Swapping side chains on a minibinder for a Kineococcus methyltransferase

The target was trans-aconitate methyltransferase from Kineococcus, possibly just one domain of it. Its binding site was a patchwork of helices and loops, rich in histidines and aspartates, with tryptophans, leucines and an arginine among them.

Target sequence: MSHGHTHPPAHTQAHTHRAGHEDGHRRALDLDALVFGDQLTAVLDTVLAELGDRTPHRVVDLGAGTGTGSRLLRDRLPGADLTAVDNDPGMLTHLRAQGFTALAADLDDGFPDLPGVDLVWASSSLHHVTDPAPLLTGARAALAPGGVLAVVEVEGLPAFTTDPAEDRARTAALAAGWNHHPDWTATLRAAGFTVQRHDVTTTAEPSAAAQEYARLWLERYLHLDGADEGGALTALLAGDLVLSPRATRALWLARAAS

The starting design was an 86-residue minibinder: MPEPLSLRRTSKTLTVTYQDDDNNRVIIITEKGDKLKIKVYDAASGGSDDGLLGAHRYDIKTGRFVGTNEELYAVLRRYVEYFLRR

Folding the sequences together gives this model.
Amino acid sequence: MSHGHTHPPAHTQAHTHRAGHEDGHRRALDLDALVFGDQLTAVLDTVLAELGDRTPHRVVDLGAGTGTGSRLLRDRLPGADLTAVDNDPGMLTHLRAQGFTALAADLDDGFPDLPGVDLVWASSSLHHVTDPAPLLTGARAALAPGGVLAVVEVEGLPAFTTDPAEDRARTAALAAGWNHHPDWTATLRAAGFTVQRHDVTTTAEPSAAAQEYARLWLERYLHLDGADEGGALTALLAGDLVLSPRATRALWLARAAS
Amino acid sequence: MPEPLSLRRTSKTLTVTYQDDDNNRVIIITEKGDKLKIKVYDAASGGSDDGLLGAHRYDIKTGRFVGTNEELYAVLRRYVEYFLRR
């Protein structure tokens, strides 16, 4: 079924670049920002509180994606010299269209040549890096005195309802290894940082965006073995979801140790 | 796993679908110079970031892996060795 689609030949095309996994990935990122954007604000406010009276001027959004972090940083730090870093040409185009300075860099090749940085913001980006040690060593070297690296990851998987069918499906997804990332504490310490960890758990209000985002997650779980025992997840998806969206983000706030 | 469910190969890539316990996983190997970049996904995620199980690199000259999920190294070595036998 999944790949048996017959598409009309190119004659239907104003543009045949739609309906791909890339569009779905960007929609999922946009939905996360719409539903849980206040959580990211709370994480950034935690970072800024730990800086006291220091206001970061040189700021890097490492793995900027569609620009959720860059927009947050621009709104909260309007005087900052912000550079958005990503390797994906489509993301870079999208970032520049929003008015950001965007730098192409493959994080597998290390930290880009951006010295004197007051804040490196790395949200949902480090788990893609194949060898984080040289990246983190480079980031440490790029920090200005008193500068910080903020690493942010979703902890576990977001929850959208209180229905046991969702809980079972999320458990199956975690058992299958979804949302895997290292414990960044040990990795950061090995790269020469001192590290504080903060967990930020928030809830979100029901909304049309939250309904769509919840369905996106629950529909993906249907493909996992054991996630739909007795058809319970299918039954949940058959109606409107009664939403209670909630998620946890972990923040590793890191400073050069010496 | 003795036998993958599918293999798709180009001059620079190998995509393997294999079963681990009850779940299918996808390995994508991409050749970049002296390195292989490797990503492993749970197949149910449809390739989404949320289903990324590991991001790895293999150094062709040294035979060494680095990456985010060392539990995968044994299976990755099998398919790396398959890919490099041309």

Every structure and outcome here was predicted by a model, and none has been tested experimentally. Each step made one or more swaps in the best binder so far, called the baseline, and was judged against it.

Step 1 was D42V+A44L. The binder's D42, on strand 4, hydrogen-bonded to the target's W178 and rested against it, while A44, in the following loop, touched the target's H223 and L224. Predicted affinity fell sharply, and the binder could not be placed reliably. Valine cannot make the aspartate's hydrogen bond, and leucine may have crowded the loop, but the two effects could not be separated.

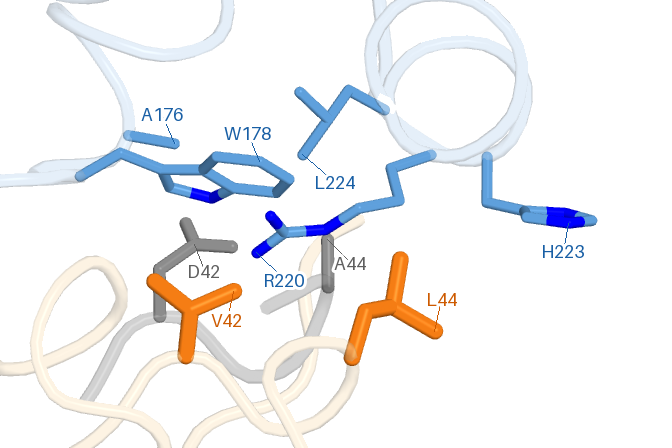
D42V+A44L near target A176, W178, R220, H223 and L224, with old side chains in gray, new ones in orange and target residues in blue. The close-ups each come from a single predicted structure, whose polar contacts are dashed; the discussion ignores those that don't recur across predictions.

Step 2, A55W, changed a strand 5 alanine that lay against the target's H128. The design ranked far worse and had no dependable binding position. Tryptophan was probably too large for a space that had held a methyl group.

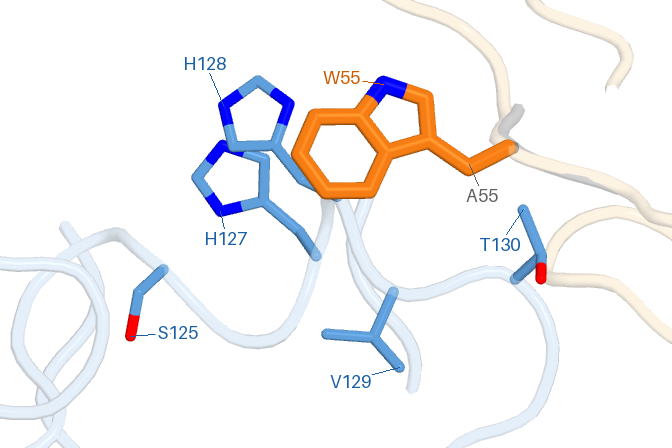
A55W laid onto the earlier design's pose, with target S125, H127, H128, V129 and T130.

Step 3 tried K37E on strand 4, where the lysine formed salt bridges with the target's D106 and D108. This variant was predicted to bind much more weakly, and its placement was uncertain. Reversing the charge likely turned attraction to those aspartates into repulsion.

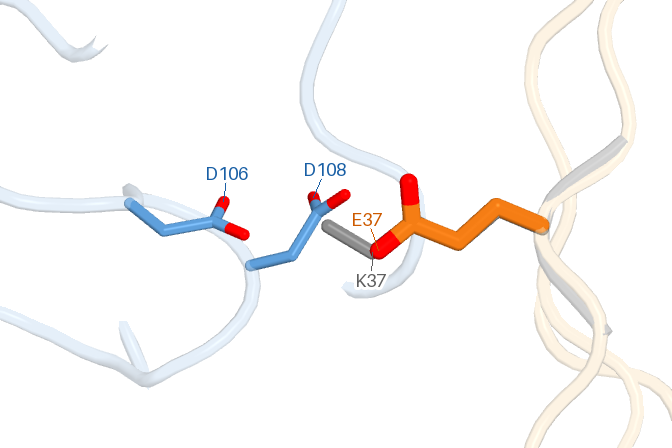
K37E laid onto the earlier design's pose, with target D106 and D108.

In step 4, A44M lengthened the loop alanine beside the target's H223 and L224. Predicted affinity dropped steeply, and no convincing complex emerged. Methionine keeps the position nonpolar, so its size was the more likely problem.

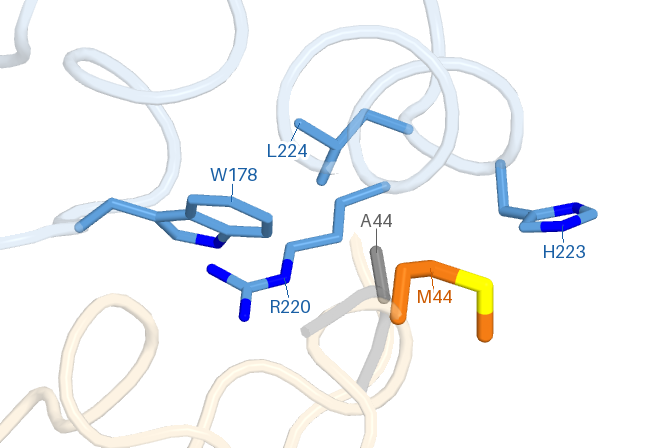
A44M with target W178, R220, H223 and L224.

Step 5 was D49T, at a loop aspartate that hydrogen-bonded to the target's H127 and H128. It ranked far below the baseline, without a clear binding mode. Threonine can form hydrogen bonds too, but its neutral hydroxyl may have lacked the reach or charge to engage both histidines.

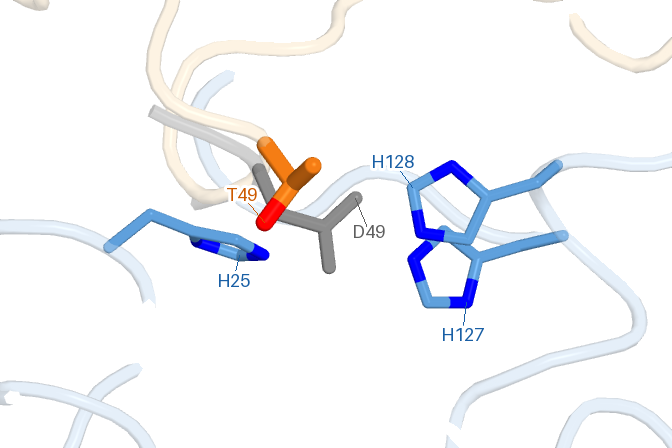
D49T with target H25, H127 and H128.

Step 6 combined D42N+S48F. The binder's D42 was bonded to the target's W178, and its loop residue S48 hydrogen-bonded to the target's R220. Predicted binding was much weaker, with no trustworthy pose to inspect. Asparagine keeps aspartate's shape without its charge, while phenylalanine trades a hydroxyl for a ring, and either change could have been responsible.

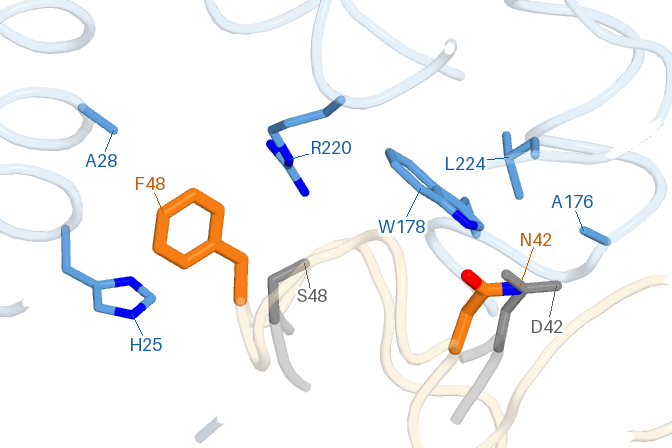
D42N+S48F with target H25, A28, A176, W178, R220 and L224.

Step 7, D49L, returned to the aspartate facing the target's H127 and H128. The design ranked much worse and could not be positioned with confidence. Leucine branches like aspartate but has no polar groups. Together with the threonine result, this suggested that the carboxylate itself mattered.

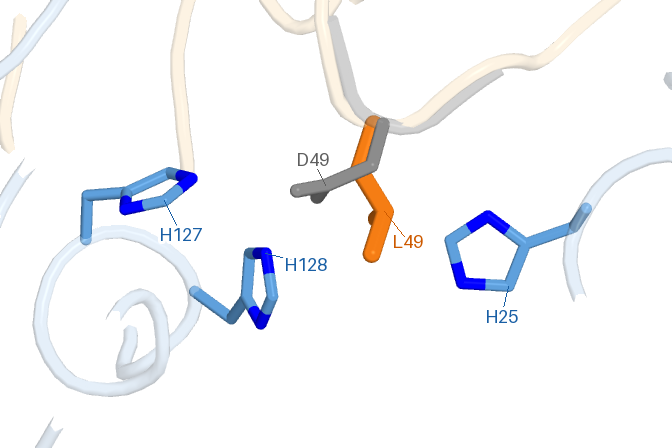
D49L with target H25, H127 and H128.

Step 8 made S48F+A55V, replacing the serine bonded to the target's R220 and the alanine against the target's H128. Predicted affinity rose, and this design became the baseline.

The binder shifted. Its F48 lay against the target's G24, H25, A28 and R220, and its V55 touched both H128 and T130. The binder's S45 gained a backbone hydrogen bond to target R220, and its R57 gained packing against target D108 and a salt bridge with D109. In exchange, binder K37 lost its bridge to target D106, and binder T68 and N69 lost contacts with target H180.

Both new side chains plausibly helped by covering more surface, though neither was tested alone. Since F48 was acceptable here, D42N became the likelier culprit in step 6, unless the ring depended on V55.

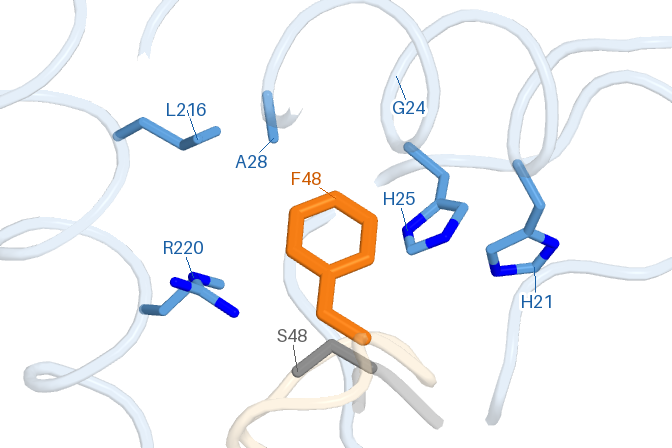
S48F with target H21, G24, H25, A28, L216 and R220.

Step 9 tried A44M on the new baseline, where the alanine still touched the target's H223 and L224. The variant was predicted to bind far more weakly, again with no reliable placement. Every larger side chain tried here had been part of a large loss, consistent with a tight fit.

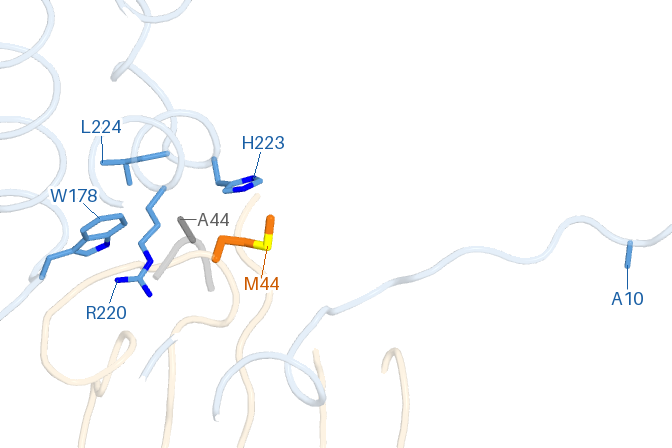
A44M with target A10, W178, R220, H223 and L224.

Step 10 was D22K+R57Y. The binder's loop residue D22 sat against the target's like-charged D225. Its R57, on strand 5, hydrogen-bonded to the backbone of target D108, touched D108 and T130, and formed a salt bridge with D109. The pair ranked far worse and left the binding mode unresolved. Lysine should suit a neighboring aspartate, so losing the arginine's contacts seemed the more plausible cause, though neither swap was isolated.

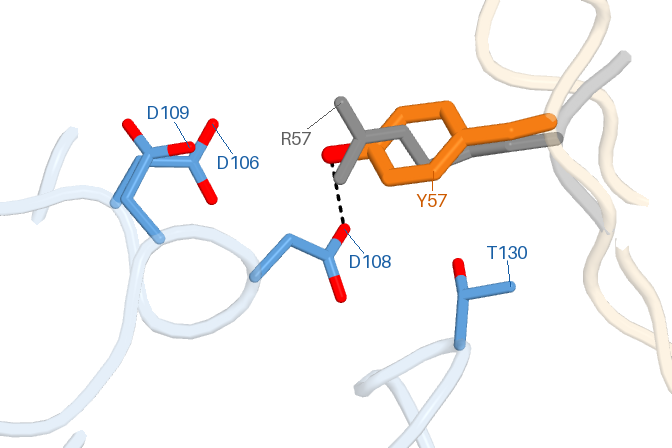
R57Y with target D106, D108, D109 and T130.

Step 11 paired F48L+H56D. The binder's F48 rested on the target's G24, H25, A28 and R220, while H56, on strand 5, only grazed the target's T130. Predicted affinity fell a long way, and the modelled complex was unreliable. Leucine may have covered the helical patch less well than a ring, or another negative charge may have been unwelcome near an aspartate-rich site.

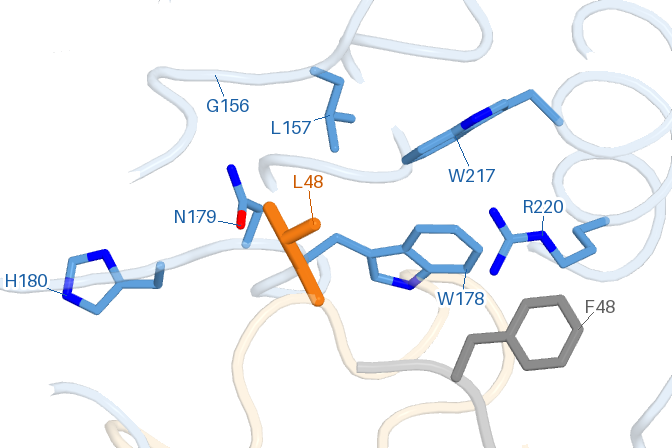
F48L laid onto the earlier design's pose, with target G156, L157, W178, N179, H180, W217 and R220.

Step 12, H56F, changed only the histidine that brushed the target's T130. This design ranked better and was carried forward as the baseline. The phenylalanine hardly touched T130 either, so direct contact did not explain the gain. Elsewhere, binder K37 regained its salt bridge with target D106, binder D49 settled against target H127, and binder R57 lost its bridge to target D109. Phenylalanine is well suited to strands and may have steadied this one.

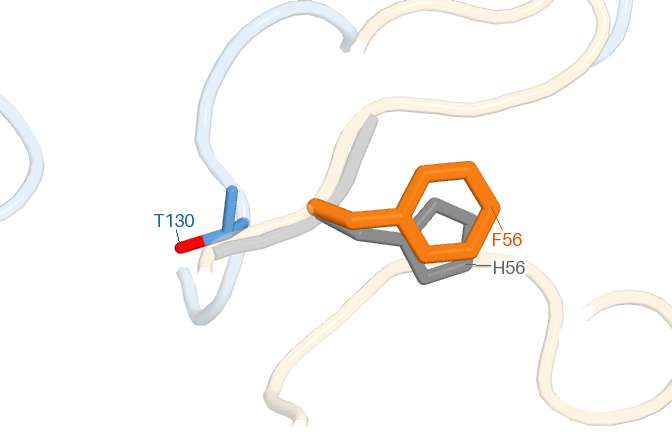
H56F with target T130.

Step 13 was T30I, at a strand 3 position with no lasting contact with the target. Binding was predicted to be much weaker. The isoleucine made no lasting contact either, but the binder moved. Its R57 gained salt bridges with the target's D106 and D108, while its D22 and N23 let go of the target's D225, losing a hydrogen bond to that residue's backbone. The effect was presumably indirect, perhaps through the binder's own fold.

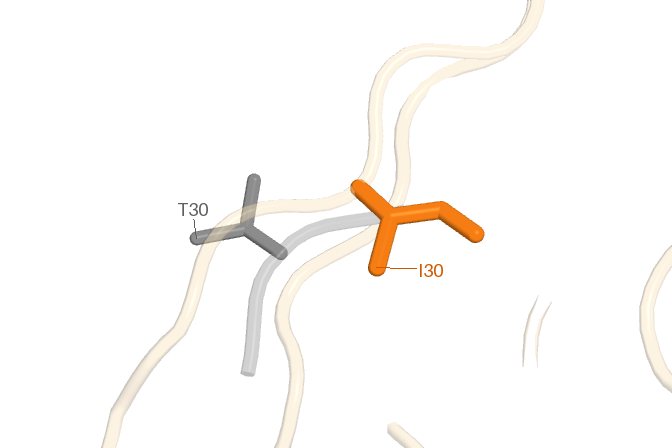
T30I, with no target residue close enough to be drawn.

Step 14 made D42G+D49A, replacing the aspartate bonded to the target's W178 and the one bonded to its H127 and H128. The variant ranked far worse, with no credible pose. Neither new residue could supply those side-chain hydrogen bonds, which fitted the earlier losses, although each swap's share was unknown.

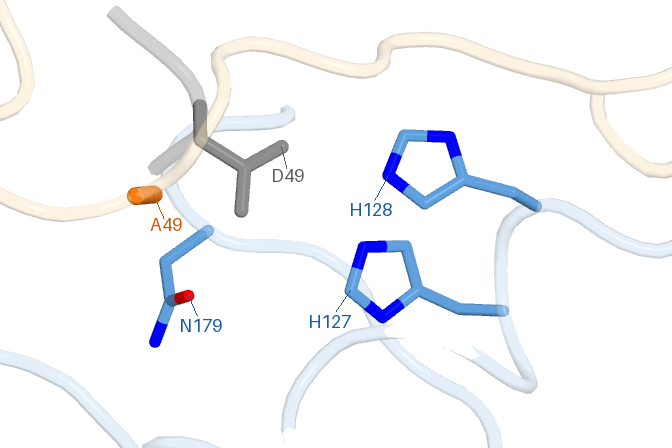
D49A with target H127, H128 and N179.

In step 15, V55R replaced the valine lying against the target's H128 and T130. Predicted affinity fell heavily. The arginine still touched H128 and hydrogen-bonded to its backbone, but the binder shifted. Binder D49 and D50 lost packing against target H127 and W178, respectively, and binder R57 lost its bond to the backbone of target D108. As with tryptophan, the side chain was probably too big, and its new bond apparently did not repay the disruption.

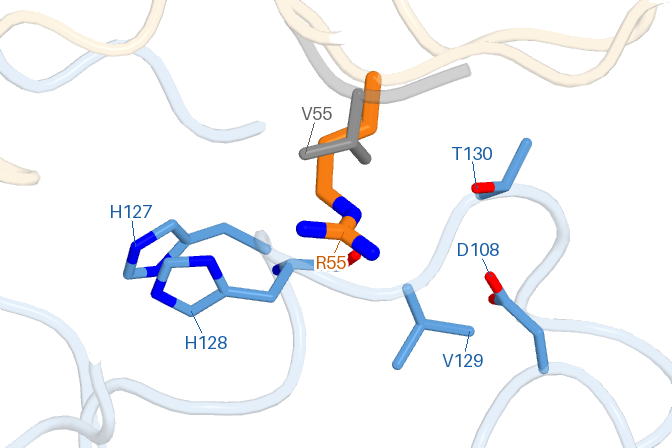
V55R with target D108, H127, H128, V129 and T130.

Step 16, S11P, altered a binder loop residue that had no consistent contact with the target. Predicted affinity was essentially unchanged, and the swap was not kept. The proline did not engage the target either, which probably explained the tolerance, although binder D49 lost its packing against target H127.

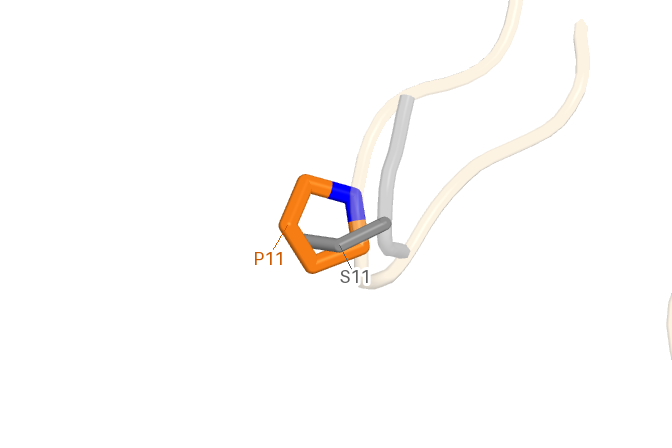
S11P, with no target residue near enough to be drawn.

The best design came from step 12 and carried S48F+A55V+H56F. It ranked far better than the start, and its interface was predicted with confidence.

Final sequence: MPEPLSLRRTSKTLTVTYQDDDNNRVIIITEKGDKLKIKVYDAASGGFDDGLLGVFRYDIKTGRFVGTNEELYAVLRRYVEYFLRR

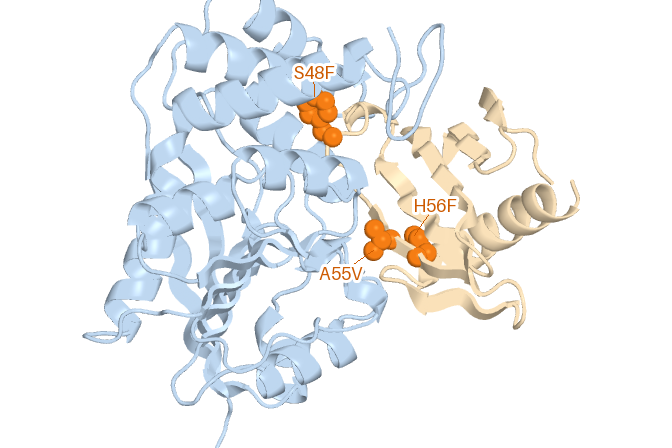
The whole final complex, with the target in pale blue, the binder in pale orange and the side chains that differ from the start as orange spheres.

The predictions favored an interface carried by the binder's strands 4 and 5 and the loop between them. They preferred aspartate at binder position 49, facing the target's H127 and H128, and a positive charge at 37, near the target's D106. Binder D42 against target W178 and binder R57 against target D108 also looked worth keeping, though they were only changed alongside other residues. Binder D50, never swapped, reached the target's W178, N179, W217 and R220.

Around those polar contacts, the predictions favored carefully sized nonpolar side chains on the binder: alanine at 44, phenylalanine at 48 against the target's helices together with valine at 55, and phenylalanine at 56 on the edge of the interface. They argued against bulky residues at 44 or 55, a negative charge at 37, losing the carboxylate at 49, and isoleucine at 30, even though that position lay outside the interface.